# A nanobody against a helix-turn-helix protein from Nitrospinota

The surface covered by this nanobody consists of one face of a helix and the loops beside it. It belongs to a DNA binding helix-turn-helix (HTH) domain-containing protein from Nitrospinota, and it mixes small residues, hydrophobic side chains and lysines.

Target sequence: MRKYRPESKPGDQAIVVSKTDQVLDGDSGVLPDDELRRMEHHNLLKALQQTRWQVAGSGGAAELLGIKPTTLASRIKKMNIKKPS

Starting nanobody (VHH): QVKLEESGGGLVQAGRSLRLSCAASEHLDDLIMVGWFRQAPGKERESVAVIITGIDTASYADSVKGRFTISRDNAKKTLYLQMNSLKPEDTAVYYCAAMRPDEPDFTSWGQGTQVTVSS

Predicted starting complex, target first:
């Protein structure tokens, strides 16, 4: 029926960001906060790595993530993300 | 909240160089971001160069890449902008700006210093 209504709650599966295919254990409901934070941290690192750690500007990680550079800079500091050597 | 005072602006011929300085009331490494912005007459203020202090990297506007270099001396609480190969299009008021921890954006600004590049 609803081929996709906007909504949101439980679905059956598939939202996973880490693996795709869906259907985890059938429980696609509310995730623990700790898991959401780990997913965010991983996603931010991927964006930084893909953009060679350029935060602002065209081609930068903030643009890739769809957030302001100031927001990304705050998250980098809050999560204690460091550029590798 | 951070007091910022720019210096080094002036009139300069195209092709020449100028170095701007910004004295801050706090150590720059204690801030989230520090940077230089500019506003030319009739245009909106735009970012020129910023340092993301947590990962010690800089980002530049496309129009200044390769010509401008941002740097800092944390011990002296001073931010710099080395501007080489200046063009008339670089004419603007240049502002130093800073973003403190727990702020959602840049909230500290200097009064600005005029840079005028003549051809």
């Amino acid at each position: 029926m609803r081929k996709y209504r906007p909504e949101s709650k439980p679905g059956d599966q598939a939202i996973v960001v880490s693996k795709t295919d869906q259907v985890l254990d059938g429980d696609s409901g509310v995730l623990p906060d700790d898991e959401l934070r780990r997913m965010e941290h991983h996603n931010l690192l991927k964006a930084l790595q893909q953009t060679r750690w350029q935060v602002a500007g065209s081609g930068g990680a903030a643009e890739l993530l769809g957030i302001k550079p100031t927001t990304l800079a705050s998250r980098i500091k809050k999560m204690n993300i460091k550029k590798p050597s | 909240q951070v007091k910022l005072e720019e210096s080094g602006g002036g009139l300069v011929q195209a092709g020449r160089s100028l170095r701007l300085s910004c004295a801050a009331s706090e150590h720059l490494d204690d801030l989230i971001m520090v940077g230089w912005f500019r506003q030319a007459p009739g245009k909106e203020r735009e970012s020129v160069a910023v340092i993301i202090t947590g990962i010690d990297t800089a980002s530049y506007a496309d129009s200044v890449k390769g010509r401008f270099t941002i740097s800092r001396d944390n011990a002296k609480k001073t931010l710099y902008l080395q501007m080489n190969s200046l063009k008339p299009e670089d004419t603007a008021v240049y502002y130093c700006a800073a973003m403190r921890p727990d702020e959602p954006d840049f909230t500290s600004w200097g009064q600005g210093t005029q840079v005028t590049v003549s051809s």

Residues are numbered sequentially along each chain, not by an antibody scheme. All structures are models, and each gain, loss or preservation of binding is computed rather than measured.

In the starting complex, CDR1 lies against the target helix, with Ile32 on Ala73 and Lys77, and Met33 on Thr70 and Ala73. CDR3 brings Met99 and Phe106 to the same threonine. CDR2 reaches from the helix to the target's loops through Ile52, Ile55, Thr57 and Ser59. Each variant is made from, and compared with, the best design so far, called the incumbent.

## Target Thr70 and the loops facing CDR2

M99H replaces the CDR3 methionine that rests against target Thr70. Predicted binding is reduced. Histidine still reaches Thr70, so the difference may lie in the quality of the fit: a rigid, polar ring adapts to a threonine methyl group less readily than a flexible, nonpolar chain.

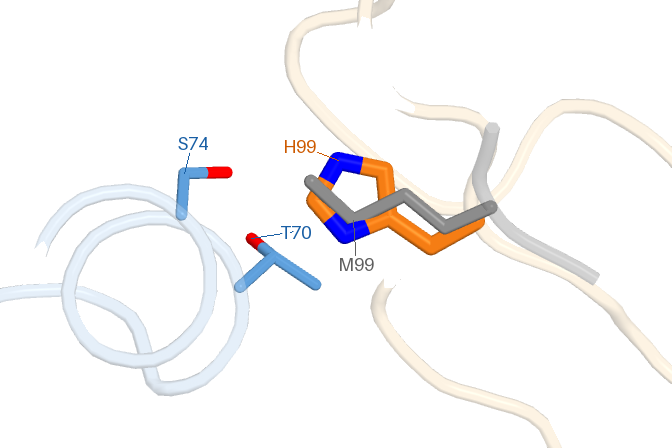
M99H beside target Thr70 and Ser74, with the old side chain in gray, the new one in orange and target residues in blue. The close-ups each come from a single predicted structure, whose polar contacts are dashed; the discussion ignores those that don't recur across predictions.

In CDR2, T57Y puts an aromatic ring where threonine touches target Lys83. The modelled interaction gets much weaker, and the nanobody can no longer be placed reliably on the target. Tyrosine is plausibly too large for the space beside the target's loops.

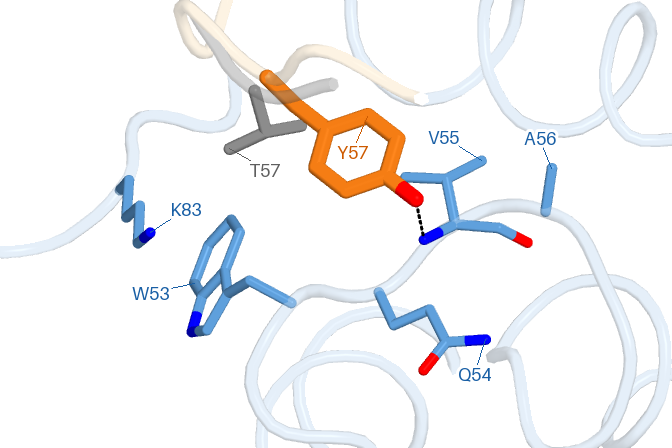
T57Y with target Trp53, Gln54, Val55, Ala56 and Lys83.

Binder Phe106 lies against target Thr70, and F106D exchanges its ring for a short acidic side chain. The substitution is predicted to be severely damaging. No dependable binding geometry emerges, perhaps because nonpolar cover for Thr70 gives way to a charge that is costly to bury.

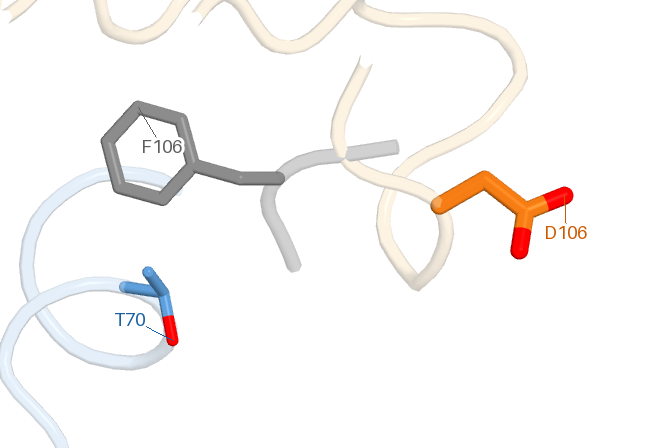
F106D near target Thr70, with the variant laid onto the earlier design's pose.

I55F enlarges the CDR2 isoleucine that sits among target Trp53, Ile76 and Lys82. This variant is a far poorer predicted binder. The ring keeps Trp53 and Ile76, loses Lys82, and reaches target Leu48, Val55 and Lys83. Wider reach need not mean better fit, and the site seems to suit the shape of isoleucine.

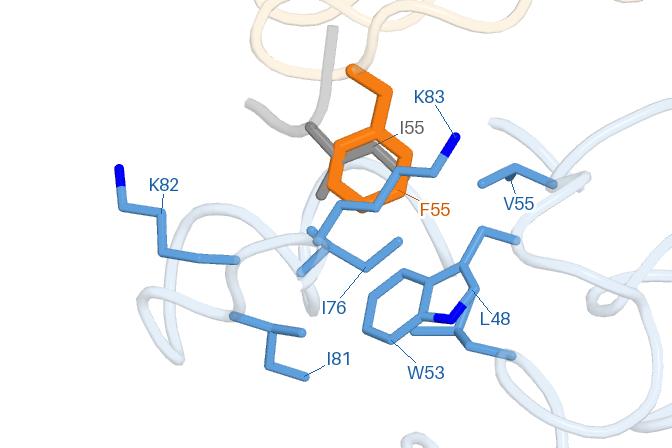
I55F among target Leu48, Trp53, Val55, Ile76, Lys82 and Lys83.

T57W swaps the binder threonine next to target Lys83 for tryptophan. Predicted binding is sharply reduced. As with tyrosine, the complex has no convincing arrangement, which supports the inference that room here is limited.

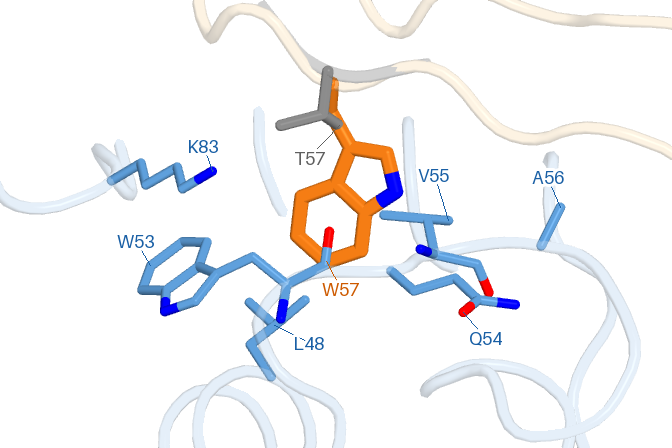
T57W laid onto the earlier design's pose, near target Trp53, Gln54, Val55, Ala56 and Lys83.

## The helix face under CDR1 and CDR3

M33F and F106D together alter binder Met33, which covers target Thr70 and Ala73, and Phe106, which shares Thr70. The pair is predicted to be very damaging, and the binding mode becomes uncertain. Since F106D does this alone, the variant says little about phenylalanine at position 33.

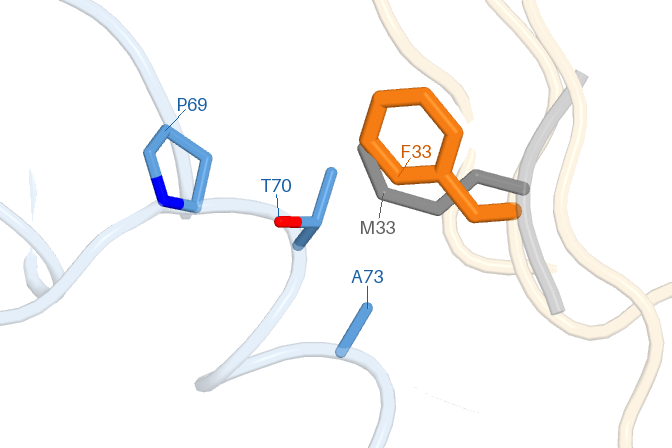
M33F with target Pro69, Thr70 and Ala73.

D105K reverses the charge of a CDR3 aspartate that only grazes target Lys68 and Thr70. The modelled interaction gets weaker. The new lysine retains just a faint contact with Thr70, and repulsion from Lys68 is a likely cause, since charges act even without close packing.

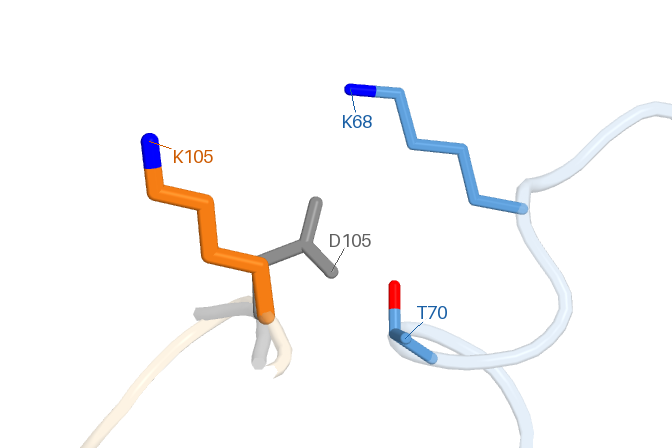
D105K near target Lys68 and Thr70.

M33I puts a branched side chain in place of the binder methionine lying across target Thr70 and Ala73. The result is a poorer predicted binder. Isoleucine touches the same residues, but binder Ile55 loses target Lys82 and binder Phe106 loses Thr70. Branching close to the backbone may shift how the whole nanobody sits.

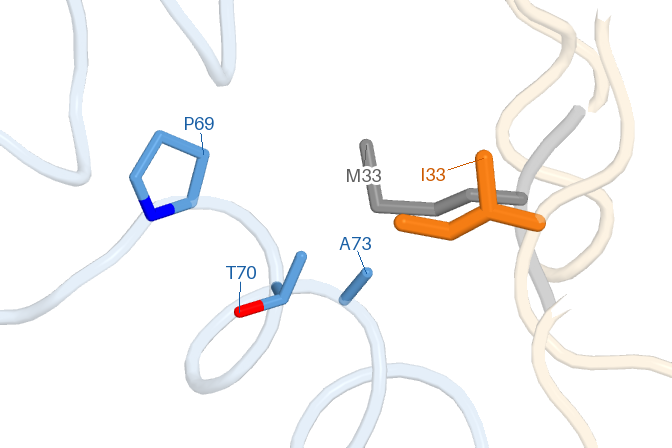
M33I with target Pro69, Thr70 and Ala73.

The next variant combines I32Y, at the CDR1 contact with target Ala73 and Lys77, and M99S, at a CDR3 contact with target Thr70. Predicted binding is greatly reduced, and the model offers no trustworthy placement. Tyrosine could crowd the helix and serine could leave a gap, but their effects cannot be separated.

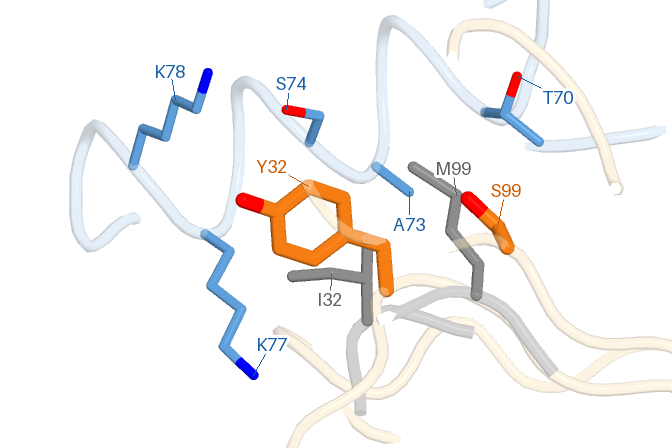
I32Y and M99S with target Thr70, Ala73, Ser74, Lys77 and Lys78.

## Along CDR2

T57I keeps the branched shape of the binder threonine beside target Lys83 while making it larger and nonpolar. The substitution is predicted to be damaging, though less so than the aromatic ones. Ile57 still meets Lys83, but binder Ile55 parts from target Lys82, suggesting that even modest extra bulk disturbs the loop.

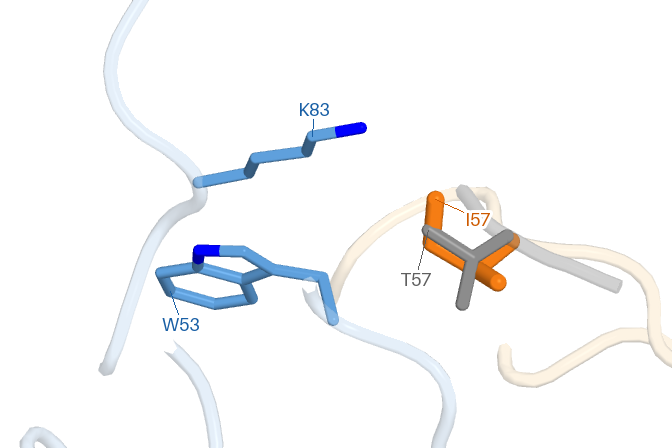
T57I with target Trp53 and Lys83.

Binder Val50 only brushes target Ala56, and V50P turns it into proline. The modelled interaction gets far weaker. Pro50 makes no lasting contact with the target. Proline restricts the backbone and lacks an amide hydrogen, so it probably distorts the strand leading into the CDR2 loop. The starting design is still the incumbent.

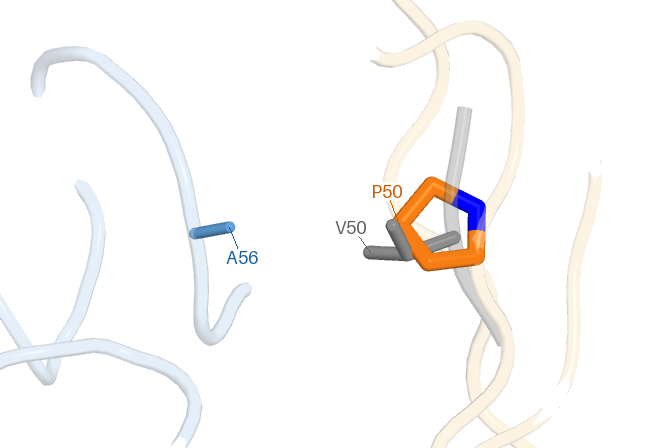
V50P near target Ala56.

T53V replaces a hydroxyl with a methyl group at a binder position that has no persistent contact with the target. Predicted binding is improved, and this variant becomes the incumbent. Val53 does not engage the target either, and binder Ile52 loses its contact with target Ala73. The contacts do not explain the gain, though an effect on loop shape is possible.

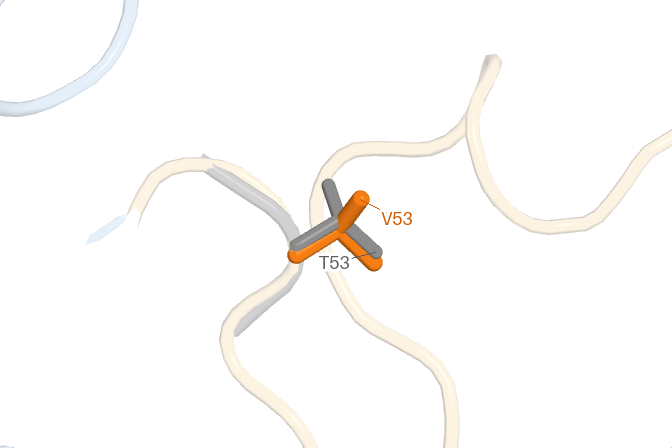
T53V, with no target residue close enough to be drawn.

I52Y and S59M change two CDR2 residues: Ile52, which leans on target Val55, and Ser59, which touches target Ala56 and hydrogen-bonds to its backbone. This is a poorer predicted binder than the T53V incumbent. Tyr52 meets target Val55 and Ala73, while Met59 gives up the hydrogen bond and lies against target Gln54.

Elsewhere, the backbones of binder Asp29 and Leu31 bond to target Lys77, and binder Ile32 reaches target Ser74. The binder also loses the contacts of Ile55 with Ile76 and of Phe106 with Thr70, along with a salt bridge that the incumbent's Asp105 makes to target Lys68. The nanobody appears to settle differently, and either substitution could be responsible.

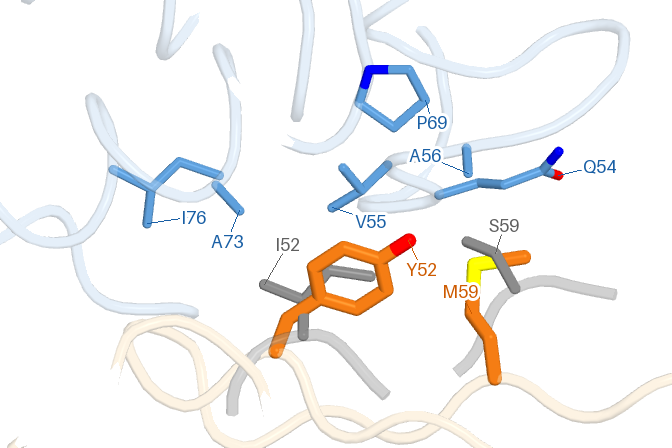
I52Y and S59M with target Gln54, Val55, Ala56, Pro69, Ala73 and Ile76.

## The helix from Thr70 to Lys77

G54A adds a methyl group to a CDR2 glycine that skims target Ile81 and Lys82, while P104D replaces a CDR3 proline in light contact with target Thr70. The modelled interaction gets stronger, and both substitutions join T53V in the incumbent.

Ala54 now rests on target Lys77, and Asp104 makes a backbone hydrogen bond with Thr70. Binder Ile52 regains target Ala73, and binder Ile55 picks up target Lys83. Alanine may fill a small gap and steady its loop, while removing proline frees a backbone amide for bonding. Neither is tested alone, so the gain belongs to the pair.

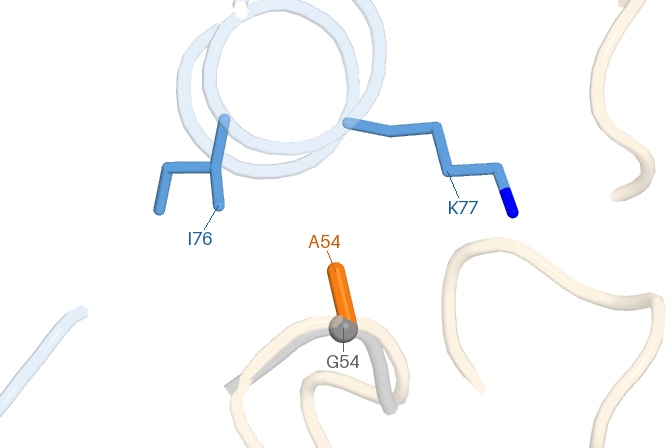
G54A with target Ile76 and Lys77.

M99H is now made in the new incumbent, where binder Met99 still lies on target Thr70. Predicted binding is again reduced. Histidine keeps the contact as before, so the apparent preference for a flexible, nonpolar chain survives the change nearby in CDR3.

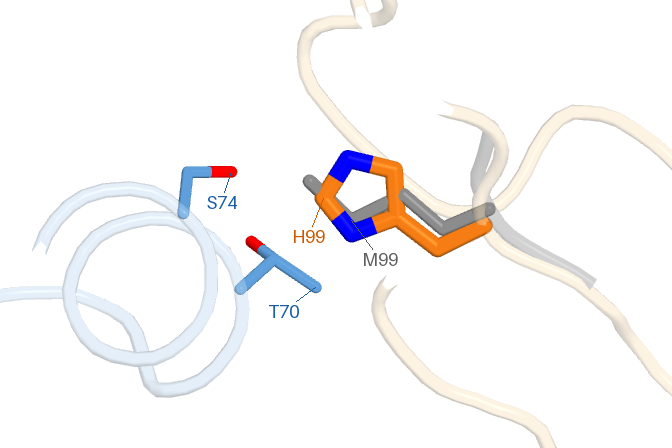
M99H with target Thr70 and Ser74.

## Between the helix and the target's loops

I52W places tryptophan where the binder's isoleucine spans target Val55 and Ala73. The substitution is predicted to be highly damaging. No well-defined complex results, most likely because the rigid double ring is too big to sit between loop and helix.

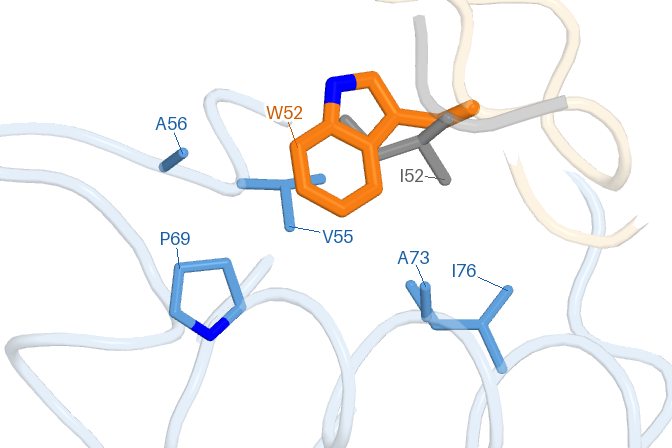
I52W with target Val55, Ala56, Pro69, Ala73 and Ile76.

I55L moves the branch point of the binder residue touching target Trp53, Ile76 and Lys83, and S59I replaces the serine bonded to the backbone of target Ala56. Together they give a much poorer predicted binder. Leu55 keeps Trp53 and Ile76 but not Lys83, and Ile59 hardly reaches Ala56.

Binder Ile52 and Phe106 lose target Ala73 and Thr70 respectively, while CDR1 gains the same contacts with target Lys77 and Ser74 seen with I52Y and S59M. Both variants remove the Ser59 hydroxyl, which suggests that it helps orient the nanobody, although neither isolates it.

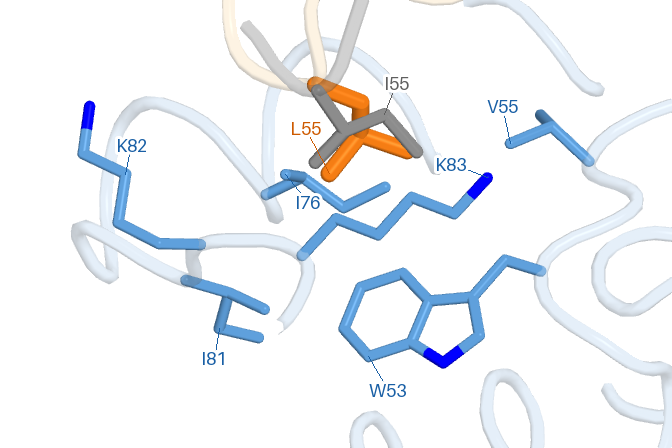
I55L among target Trp53, Val55, Ile76, Ile81, Lys82 and Lys83.

I52T makes the binder residue between target Val55 and Ala73 smaller and more polar. The substitution is predicted to be advantageous and is carried forward. Thr52 touches the same residues, so the contacts alone do not account for the gain. A compact, branched side chain may simply fit this space with less strain.

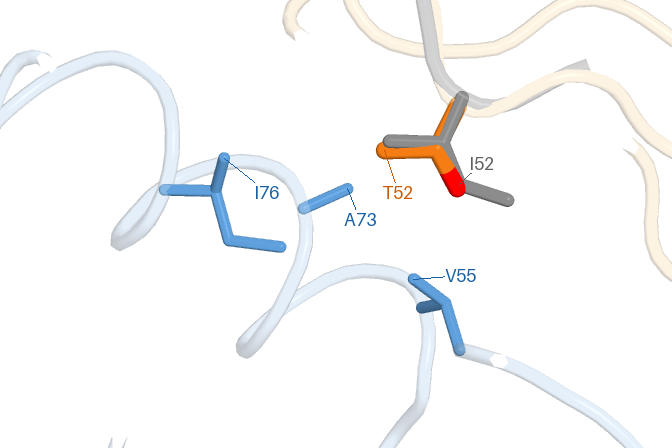
I52T with target Val55, Ala73 and Ile76.

T57A trims a binder threonine that, in this incumbent, makes only glancing contact with target Trp53 and Lys83. Predicted binding is essentially unchanged, and the incumbent keeps Thr57. Alanine retains a slight touch on Trp53, implying that modest size matters more here than the hydroxyl.

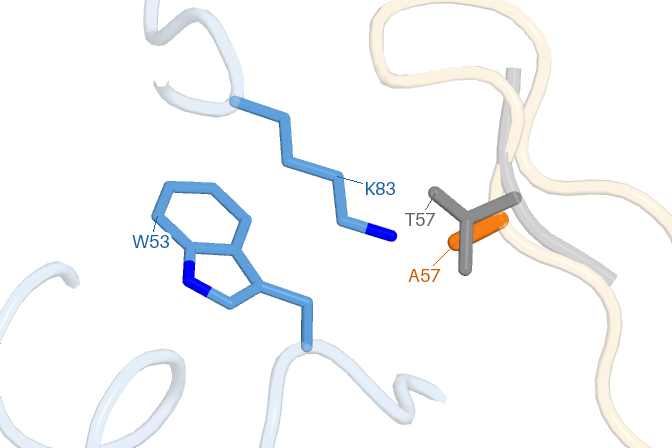
T57A with target Trp53 and Lys83.

## The whole interface

The best design carries I52T, T53V, G54A and P104D. It is a far better predicted binder than the starting nanobody, and its interface is modelled with confidence.

Final sequence: QVKLEESGGGLVQAGRSLRLSCAASEHLDDLIMVGWFRQAPGKERESVAVITVAIDTASYADSVKGRFTISRDNAKKTLYLQMNSLKPEDTAVYYCAAMRPDEDDFTSWGQGTQVTVSS

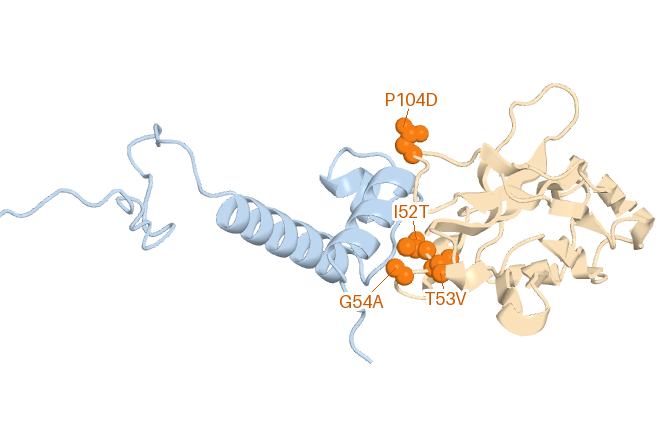
The final complex, with the target in pale blue, the binder in pale orange and the side chains that differ from the start as orange spheres.

On the target helix, the predictions favor nonpolar cover: binder Met33, Met99 and Phe106 around Thr70, with Ile32, never varied alone, against Ala73 and Lys77. They also favor an acidic residue at binder position 105, opposite target Lys68, and the pairing of binder Ala54 on Lys77 with Asp104 and its backbone hydrogen bond to Thr70.

In CDR2, they favor compact side chains. Binder Thr52 fits between target Val55 and Ala73, and binder Val53 is preferred to threonine despite making no steady contact. Binder Ile55 suits the site formed by target Trp53, Ile76, Lys82 and Lys83. Position 57 accepts threonine or alanine, and Ser59 appears worth keeping for its hydrogen bonds to the backbone of target Val55 and Ala56.

The predictions argue against aromatic bulk at binder positions 52, 55 and 57, isoleucine at 33 or 57, proline at 50, histidine at 99, lysine at 105 and aspartate at 106. Overall, they favor a closely fitted CDR2 beside nonpolar cover for the helix.